# Side-chain changes in a nanobody against a clostridial Hpt domain

The target was an Hpt domain-containing protein from an unclassified Clostridium.

Target sequence: MNENFKTALVEAGVDVEGSIRRFCGNEGLYEKFLMKFLADDNFDKMEPAFRDNDFDTALIAAHTLKGVSANLGINRVYEIASEIVNLIRNEKYEDAKGLYNNFENAYKEIYQIIEHEQR

Starting nanobody, numbered sequentially rather than by an antibody scheme: QVQLQESGGGLVQAGGSLRLSCAASGTIYDFALMGWYRQAPGKEREFVAAITMDEYIEYADSVKGRFTISRDNAKNTVYLQMNSLKPEDTAVYYCAVFDLRERRRKWYDYWGQGTQVTVSS

Folding the sequences together gives this model.
Amino acid sequence: MNENFKTALVEAGVDVEGSIRRFCGNEGLYEKFLMKFLADDNFDKMEPAFRDNDFDTALIAAHTLKGVSANLGINRVYEIASEIVNLIRNEKYEDAKGLYNNFENAYKEIYQIIEHEQR
Amino acid sequence: QVQLQESGGGLVQAGGSLRLSCAASGTIYDFALMGWYRQAPGKEREFVAAITMDEYIEYADSVKGRFTISRDNAKNTVYLQMNSLKPEDTAVYYCAVFDLRERRRKWYDYWGQGTQVTVSS
């Protein structure tokens, strides 16, 4: 892994070392899984789902992103996705919608770091 | 407490196929990273394949195109379809599950007992 890339991820709250351990110390393998994050389309479903009050779709997308971010060590996305999931499950729909901007900011920060490394 | 049970190993001729299964018992895990690792005699354990809940998949270069990993989330089971087997694939194959315990905010590693795969020339 490029040292600047690793540093950028760590500064964005990513648990890089813990994630590499789960991939048997294989940095290249972890990096390949990180690149798959760029092809994930679940984030793109969030804004339309909230706009249309389609909380079933929003729940599925947020829960999926929670799981993806957990496996990749993307803690900021994981924490906000987890809160969105909990709010929707407790029928606190307006509170869940209120987290969208924070979620978008956390997601886009990580997306840009990974995209920059990919070229 | 998670317990892992591998099955499907055995003796096969080169060019043959085997399908390994690993069923996880105990608490159901939505976010578990599941994988297959192998260890040949006198060698270190090596990565074979891994799959996330959302079917992000990677393989070791030595098995790409020959092995296919899959999972059945309803059964908490991970599979490894091994085609075009070579003598170099001879090893004990271990199932692994890496589970995030959200309440503890901690990852737990679970390993199976292993299943022997032997590929004769």

All structures and outcomes here came from computational prediction and may not reflect real binding.

## Y29F + M53P

Neither Y29 in the binder's CDR1 nor M53 in CDR2 had a steady hold on the target. With Y29F + M53P, predicted affinity improved, and this variant became the template, the best design so far. P53 grazed target N71, F29 made no lasting contact, and binder D54 left target T64. These contacts hardly explained the gain, although proline may have stiffened the loop.

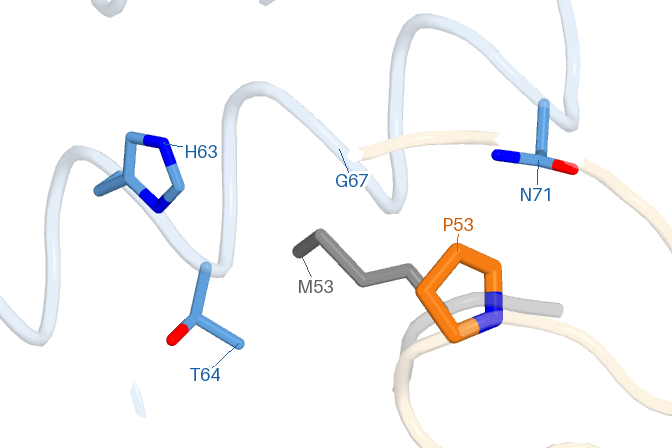
M53P near target H63, T64, G67 and N71, with the old side chain gray, the new one orange and target residues blue. Here and below, any dashes link polar atoms that lie close in one sampled model; a bond that most other predictions lack is treated as absent in the text.

## T52I + E102D

T52 in CDR2 lay against target F33, while E102 in CDR3 formed a salt bridge with target K66 and a hydrogen bond with Y78. Compared with the template, T52I + E102D was predicted to bind better, and both changes were carried forward. I52 reached target N71 as well as F33, and the shorter D102 kept both polar bonds. Isoleucine plausibly suited its aromatic neighbour better than threonine, though neither change was tested alone.

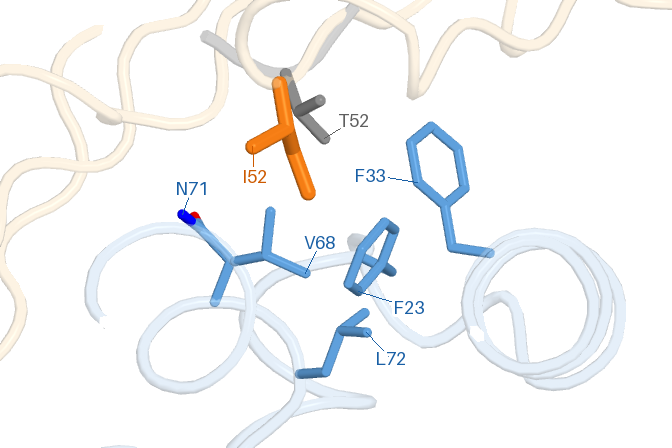
T52I among target F23, F33, V68, N71 and L72.

## I52L + Y56F

I52 touched target F33 and N71. Y56, also in CDR2, rested against target F33, K36, F37, D40 and V68 and hydrogen-bonded to D40. For I52L + Y56F, predicted binding moved sharply downward, and the template stood. Both replacements kept their neighbours, but the bond to D40 vanished, as did the backbone bond from binder L33 to target N71. The missing tyrosine hydroxyl was a likely cause, with leucine's different branching another possibility.

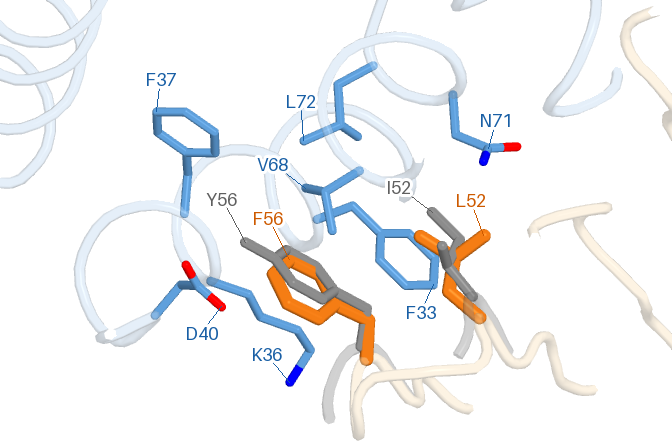
Y56F and I52L with target F33, K36, F37, D40, V68, N71 and L72.

## F31L + Y56L

F31 in CDR1 covered target H63, T64 and G67, and Y56 spanned the patch around target F37 and D40. With leucine at both positions, affinity was expected to fall steeply, so neither change was kept. L31 lost target T64, and L56 lost F37 and D40. A new hydrogen bond from binder D30 to target H63 apparently could not replace the reach of the aromatic rings.

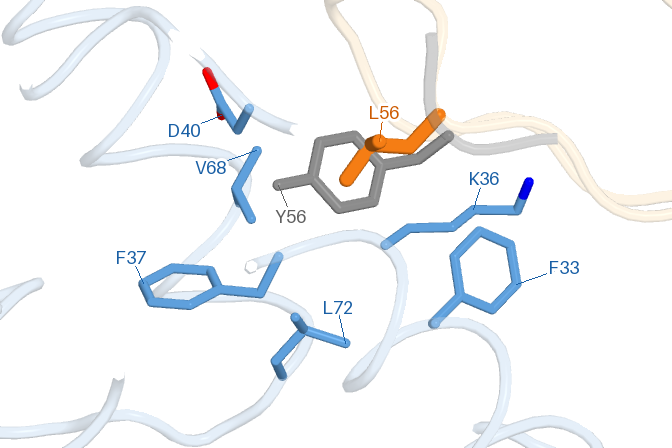
Y56L beside target F33, K36, F37, D40, V68 and L72.

## D54G + L100F

D54 in CDR2 had no steady contact in the template, and L100 in CDR3 leaned on target Y78. D54G + L100F amounted to a predicted gain and became the new template. F100 touched target A70 as well as Y78, and G54 brushed T64 and V68. Binder F31, I52 and P53 gained target K66, L72 and G67 respectively, while binder F29 disengaged and F31 left T64. Glycine may have let CDR2 settle closer, and the new ring may have offered Y78 a broader face.

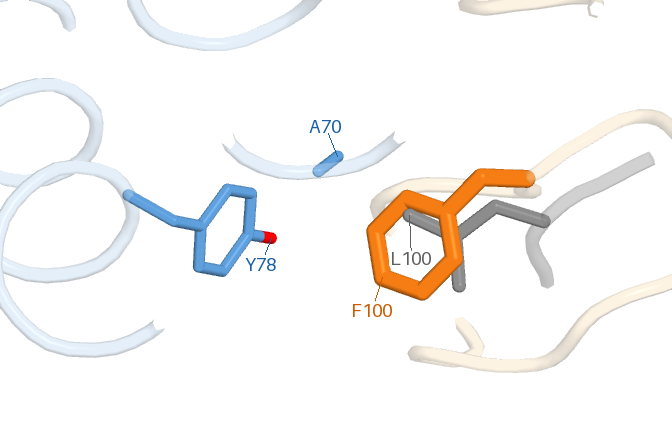
L100F next to target A70 and Y78.

## F31Q + I52V

F31 now lay across target H63, K66 and G67, and I52 touched target F33, N71 and L72. The modelled binding of F31Q + I52V was much weaker than that of the template, which was retained. Q31 kept only G67 and its backbone bond to N71, and V52 fell short of L72. Both changes removed nonpolar surface, which probably loosened the fit.

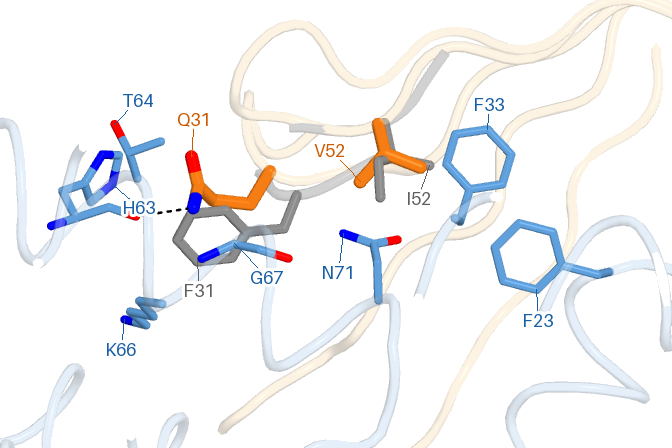
F31Q and I52V with target F23, F33, H63, T64, K66, G67 and N71.

## R105I + W107K

In CDR3, R105 lay against target Y78, hydrogen-bonded to it and formed a salt bridge with E79. W107 covered target R22, A70 and N71. Predicted affinity worsened greatly with R105I + W107K, and the pair was dropped. Neither new residue held the target, and binder D102 lost its bonds to target K66 and Y78. Isoleucine could not pair with an acid, and lysine was probably a poor substitute for a broad ring beside positively charged R22.

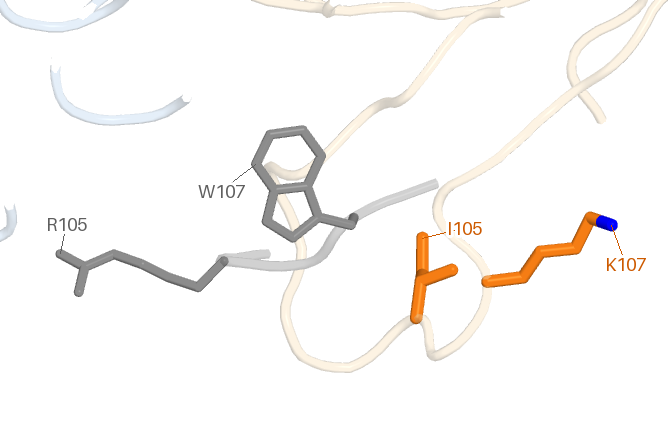
R105I and W107K, with the old binder laid onto the new pose and no target residue close enough to draw.

## Y56P + R105E

Y56 and R105 bonded to the target acids D40 and E79, respectively. Against the template, Y56P + R105E was predicted to bind far worse and was set aside. The complex could not be placed reliably, so the new contacts were unknown. On chemical grounds, proline may have distorted CDR2 while glutamate repelled target E79.

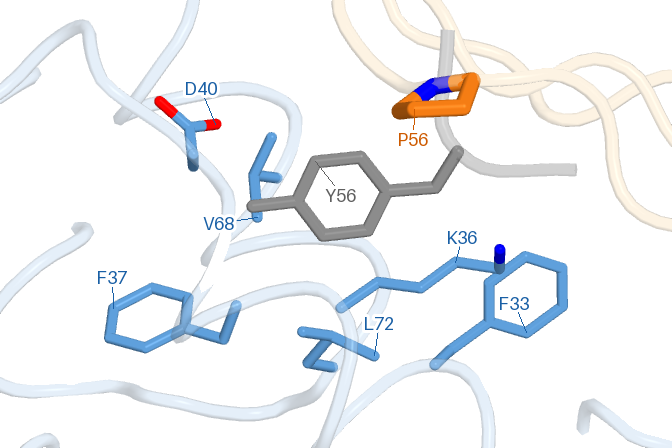
Y56P with target F33, K36, F37, D40, V68 and L72.

## F100S + R105M

F100 and R105 both met target Y78, with F100 also touching A70 and R105 pairing with E79. For F100S + R105M, the direction of predicted binding was downward, and the template stayed. Neither replacement made steady contact, and binder D102 again lost its bonds. This suggested that the CDR3 residues around target Y78 held one another in place.

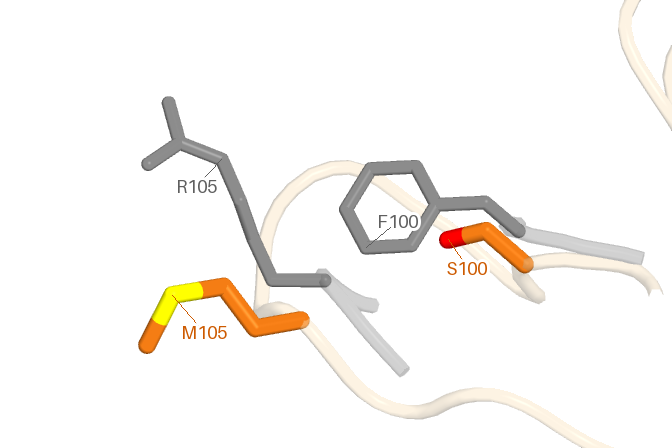
R105M and F100S, with the old binder laid onto the new pose and no target residue near enough to show.

## L33Y + F100T

L33 in CDR1 nestled against target R22 and F23, its backbone bonded to N71, while F100 touched target A70 and Y78. Given L33Y + F100T, affinity was expected to decrease greatly, and both changes were discarded. Binder Y33 lost R22, T100 only skimmed A70, and binder D102 let go of its partners. Tyrosine may have fitted leucine's space badly, and threonine seemed too short to reach Y78.

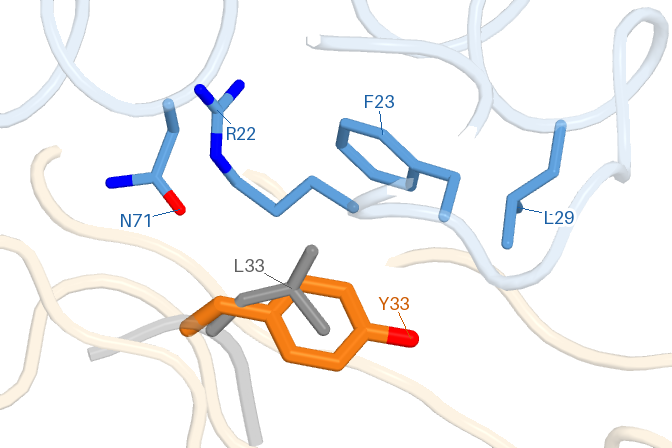
L33Y near target R22, F23, L29 and N71.

## L33V + Y56V

L33 adjoined target R22, F23 and N71, and Y56 extended to target F37, D40 and V68. L33V + Y56V was a large predicted loss and was not adopted. V33 lost R22 and the backbone bond to N71, while V56 retained only target F33 and K36. Valine was probably too short to stand in for either residue.

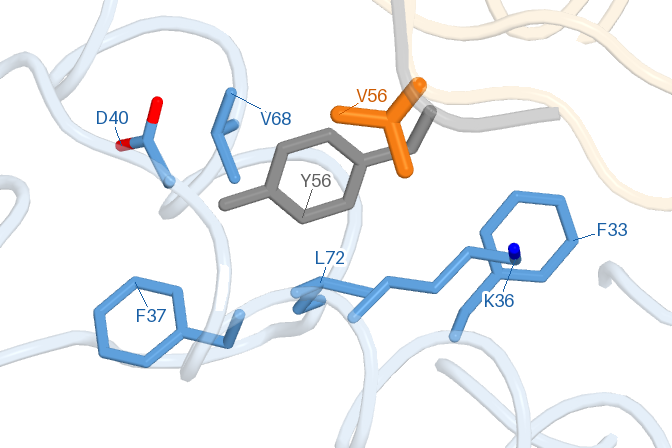
Y56V beside target F33, K36, F37, D40, V68 and L72.

## F31N + R105G

F31 covered target H63, K66 and G67, and R105 engaged target Y78 and E79. The computed binding of F31N + R105G was far weaker than the template's, so the template remained. N31 kept only its backbone bond to target N71, and G105 had no steady contact. That surviving bond was apparently not enough without the ring and the arginine.

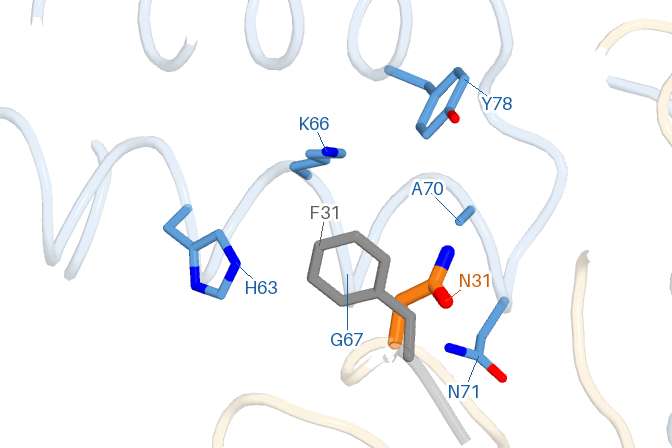
F31N with target H63, K66, G67, A70, N71 and Y78.

## L33F + F98L

L33 touched target R22 and F23, and F98 in CDR3 touched target C24. Predicted affinity worsened markedly with L33F + F98L, and neither was carried forward. The binder's new F33 kept target F23 and the backbone bond to N71 but lost R22, while L98 traded C24 for R22. These modest shifts did not fully explain the drop, though an aromatic ring again seemed ill suited to binder position 33.

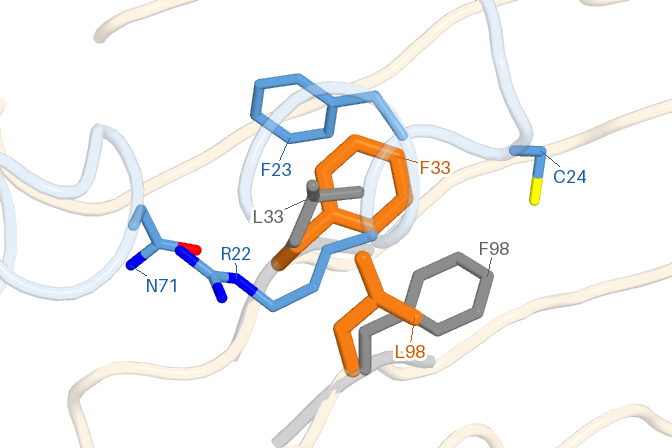
L33F and F98L near target R22, F23, C24 and N71.

## L33P + F100M

L33 offered its side chain to target R22 and F23 and its backbone to N71, while F100 met target A70 and Y78. Set against the template, L33P + F100M was judged a far poorer binder in the prediction and was dropped. P33 touched only N71 and lost the hydrogen bond, plausibly because proline has no backbone NH. M100 left Y78 and lay against target R22, A70 and N71.

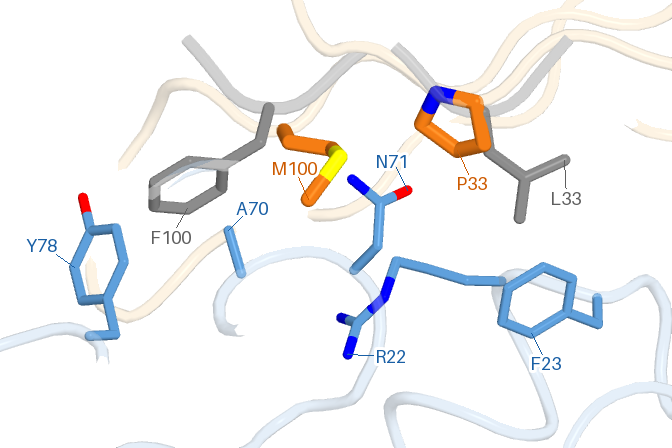
F100M and L33P with target R22, F23, A70, N71 and Y78.

## Y56F + R105P

Y56 hydrogen-bonded to target D40, and R105 bonded to target Y78 and E79. With Y56F + R105P, modelled binding went steeply downward, leaving the template in place. F56 kept its other neighbours but lost D40, and P105 made no lasting contact. The result again fitted a need for the tyrosine hydroxyl, although proline in CDR3 could also have accounted for it.

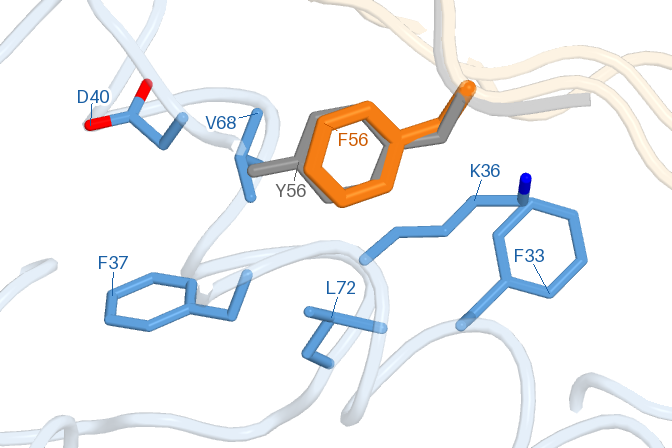
Y56F beside target F33, K36, F37, D40, V68 and L72.

## L33S + W107D

L33 and W107 both bordered target R22 and N71, with L33 also touching F23 and W107 touching A70. Under L33S + W107D, affinity was predicted to decrease sharply, and the variant was rejected. S33 made only a hydrogen bond to N71, and D107 found no partner, not even R22. This region appeared to favor nonpolar bulk over small polar groups.

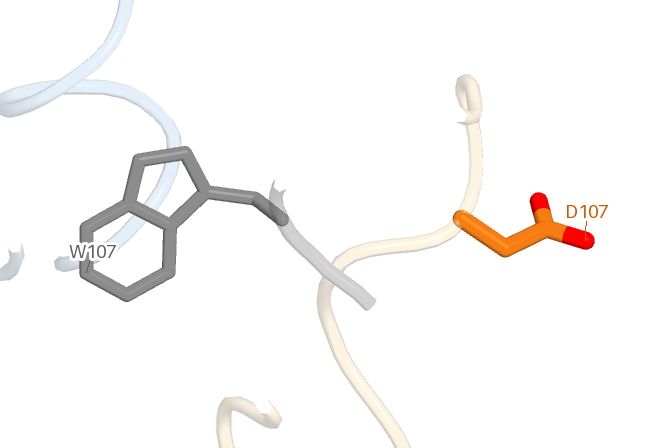
W107D, with the old binder laid onto the new pose and no target residue within drawing range.

## E58D + W107N

E58 in CDR2 lay along target L29, K32, F33 and K36, forming salt bridges with both lysines. W107 rested on target R22, A70 and N71. E58D + W107N came out as a heavy predicted loss and was not kept. D58 held the bridge to K32 but lost K36, and N107 had no steady contact. Aspartate seemed too short to serve both lysines, though its cost could not be separated from that of removing tryptophan.

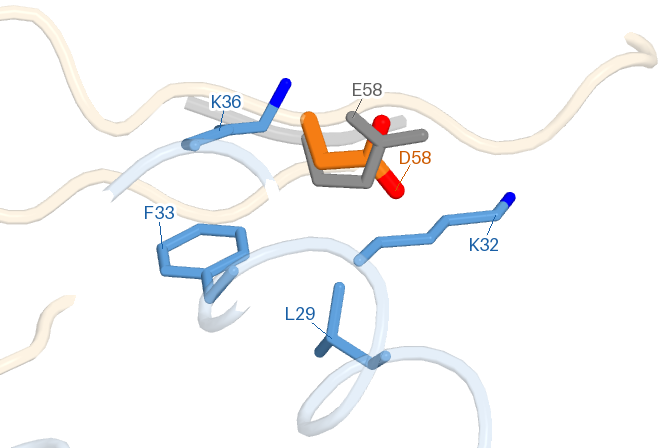
E58D among target L29, K32, F33 and K36.

## F31L + Y56L on the later template

In this template, F31 touched target H63, K66 and G67, and Y56 still reached target F37 and D40. The double leucine variant's predicted binding was much weaker than the template's, and it was discarded again. L31 kept only K66 and its backbone bond to N71, while L56 lost F37 and D40. The intervening changes had apparently not made this pair of rings dispensable.

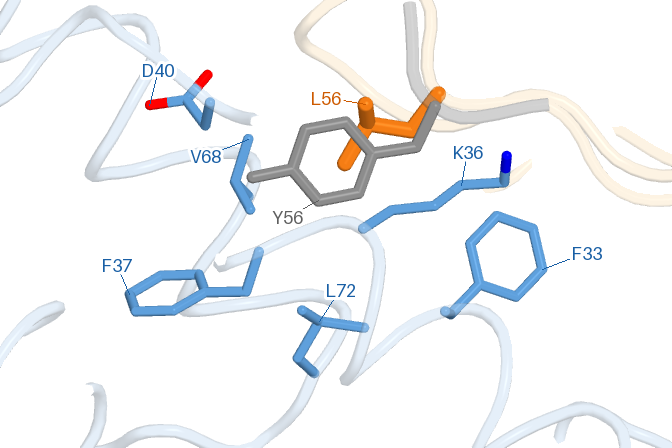
Y56L with target F33, K36, F37, D40, V68 and L72.

## G54T + F100M

G54 lightly brushed target T64 and V68, and F100 touched target A70 and Y78. Predicted affinity worsened with G54T + F100M, so the template was kept. M100 preserved both contacts, but T54 made none that lasted. Binder F31, I52 and P53 lost the contacts with target K66, L72 and G67 that had arrived with D54G + L100F. This hinted that a side chain at position 54 hindered close approach, though methionine may have contributed.

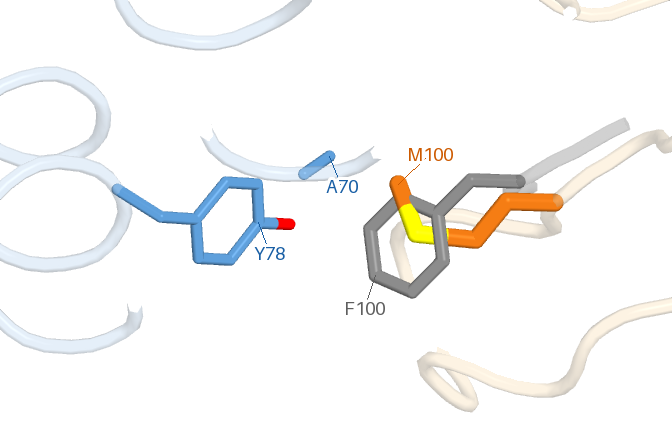
F100M next to target A70 and Y78.

## The final design

The best design was the template established by D54G + L100F, which also carried Y29F, M53P, T52I and E102D. It had a confidently modelled interface and was predicted to bind far better than the starting nanobody.

Final sequence: QVQLQESGGGLVQAGGSLRLSCAASGTIFDFALMGWYRQAPGKEREFVAAIIPGEYIEYADSVKGRFTISRDNAKNTVYLQMNSLKPEDTAVYYCAVFDFRDRRRKWYDYWGQGTQVTVSS

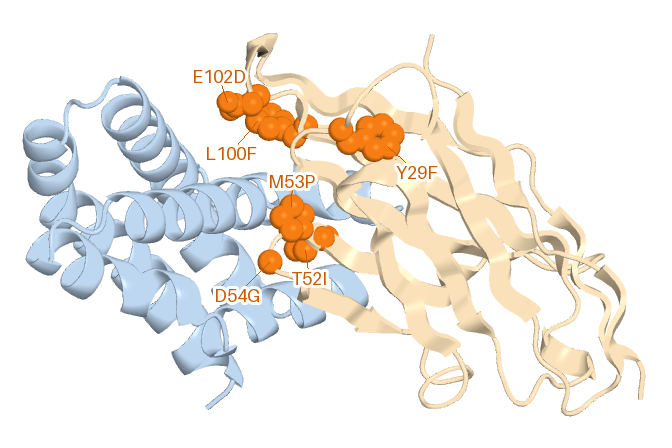
The whole final complex, with the target pale blue, the binder pale orange and side chains that differ from the start as orange spheres.

## What this target wants from a binder

Because every variant combined changes, the preferences at single positions remained inferences. In CDR1, the predictions favored phenylalanine at 31, over target H63, K66 and G67, and leucine at 33, against target R22 and F23. Both also bonded to target N71 through their backbones.

In CDR2, they favored isoleucine at 52 to reach target F33 and L72, followed by proline and glycine. Tyrosine at 56 supplied a ring for the patch around target F37 and a hydroxyl for D40, and glutamate at 58 was long enough to pair with target K32 and K36.

In CDR3, they favored phenylalanine at 100 beside target Y78, an acid at 102 for target K66, arginine at 105 for target Y78 and E79, and tryptophan at 107 across target R22, A70 and N71. Binder F98 and the framework aromatics Y37, F47 and W111 completed the interface at target C24 and L29.

The predictions argued against replacing the rings at 31, 56, 100 and 107 with smaller or non-aromatic side chains, removing the hydroxyl at 56 or the positive charge at 105, and exchanging leucine 33 for anything bulkier, shorter or lacking a backbone NH.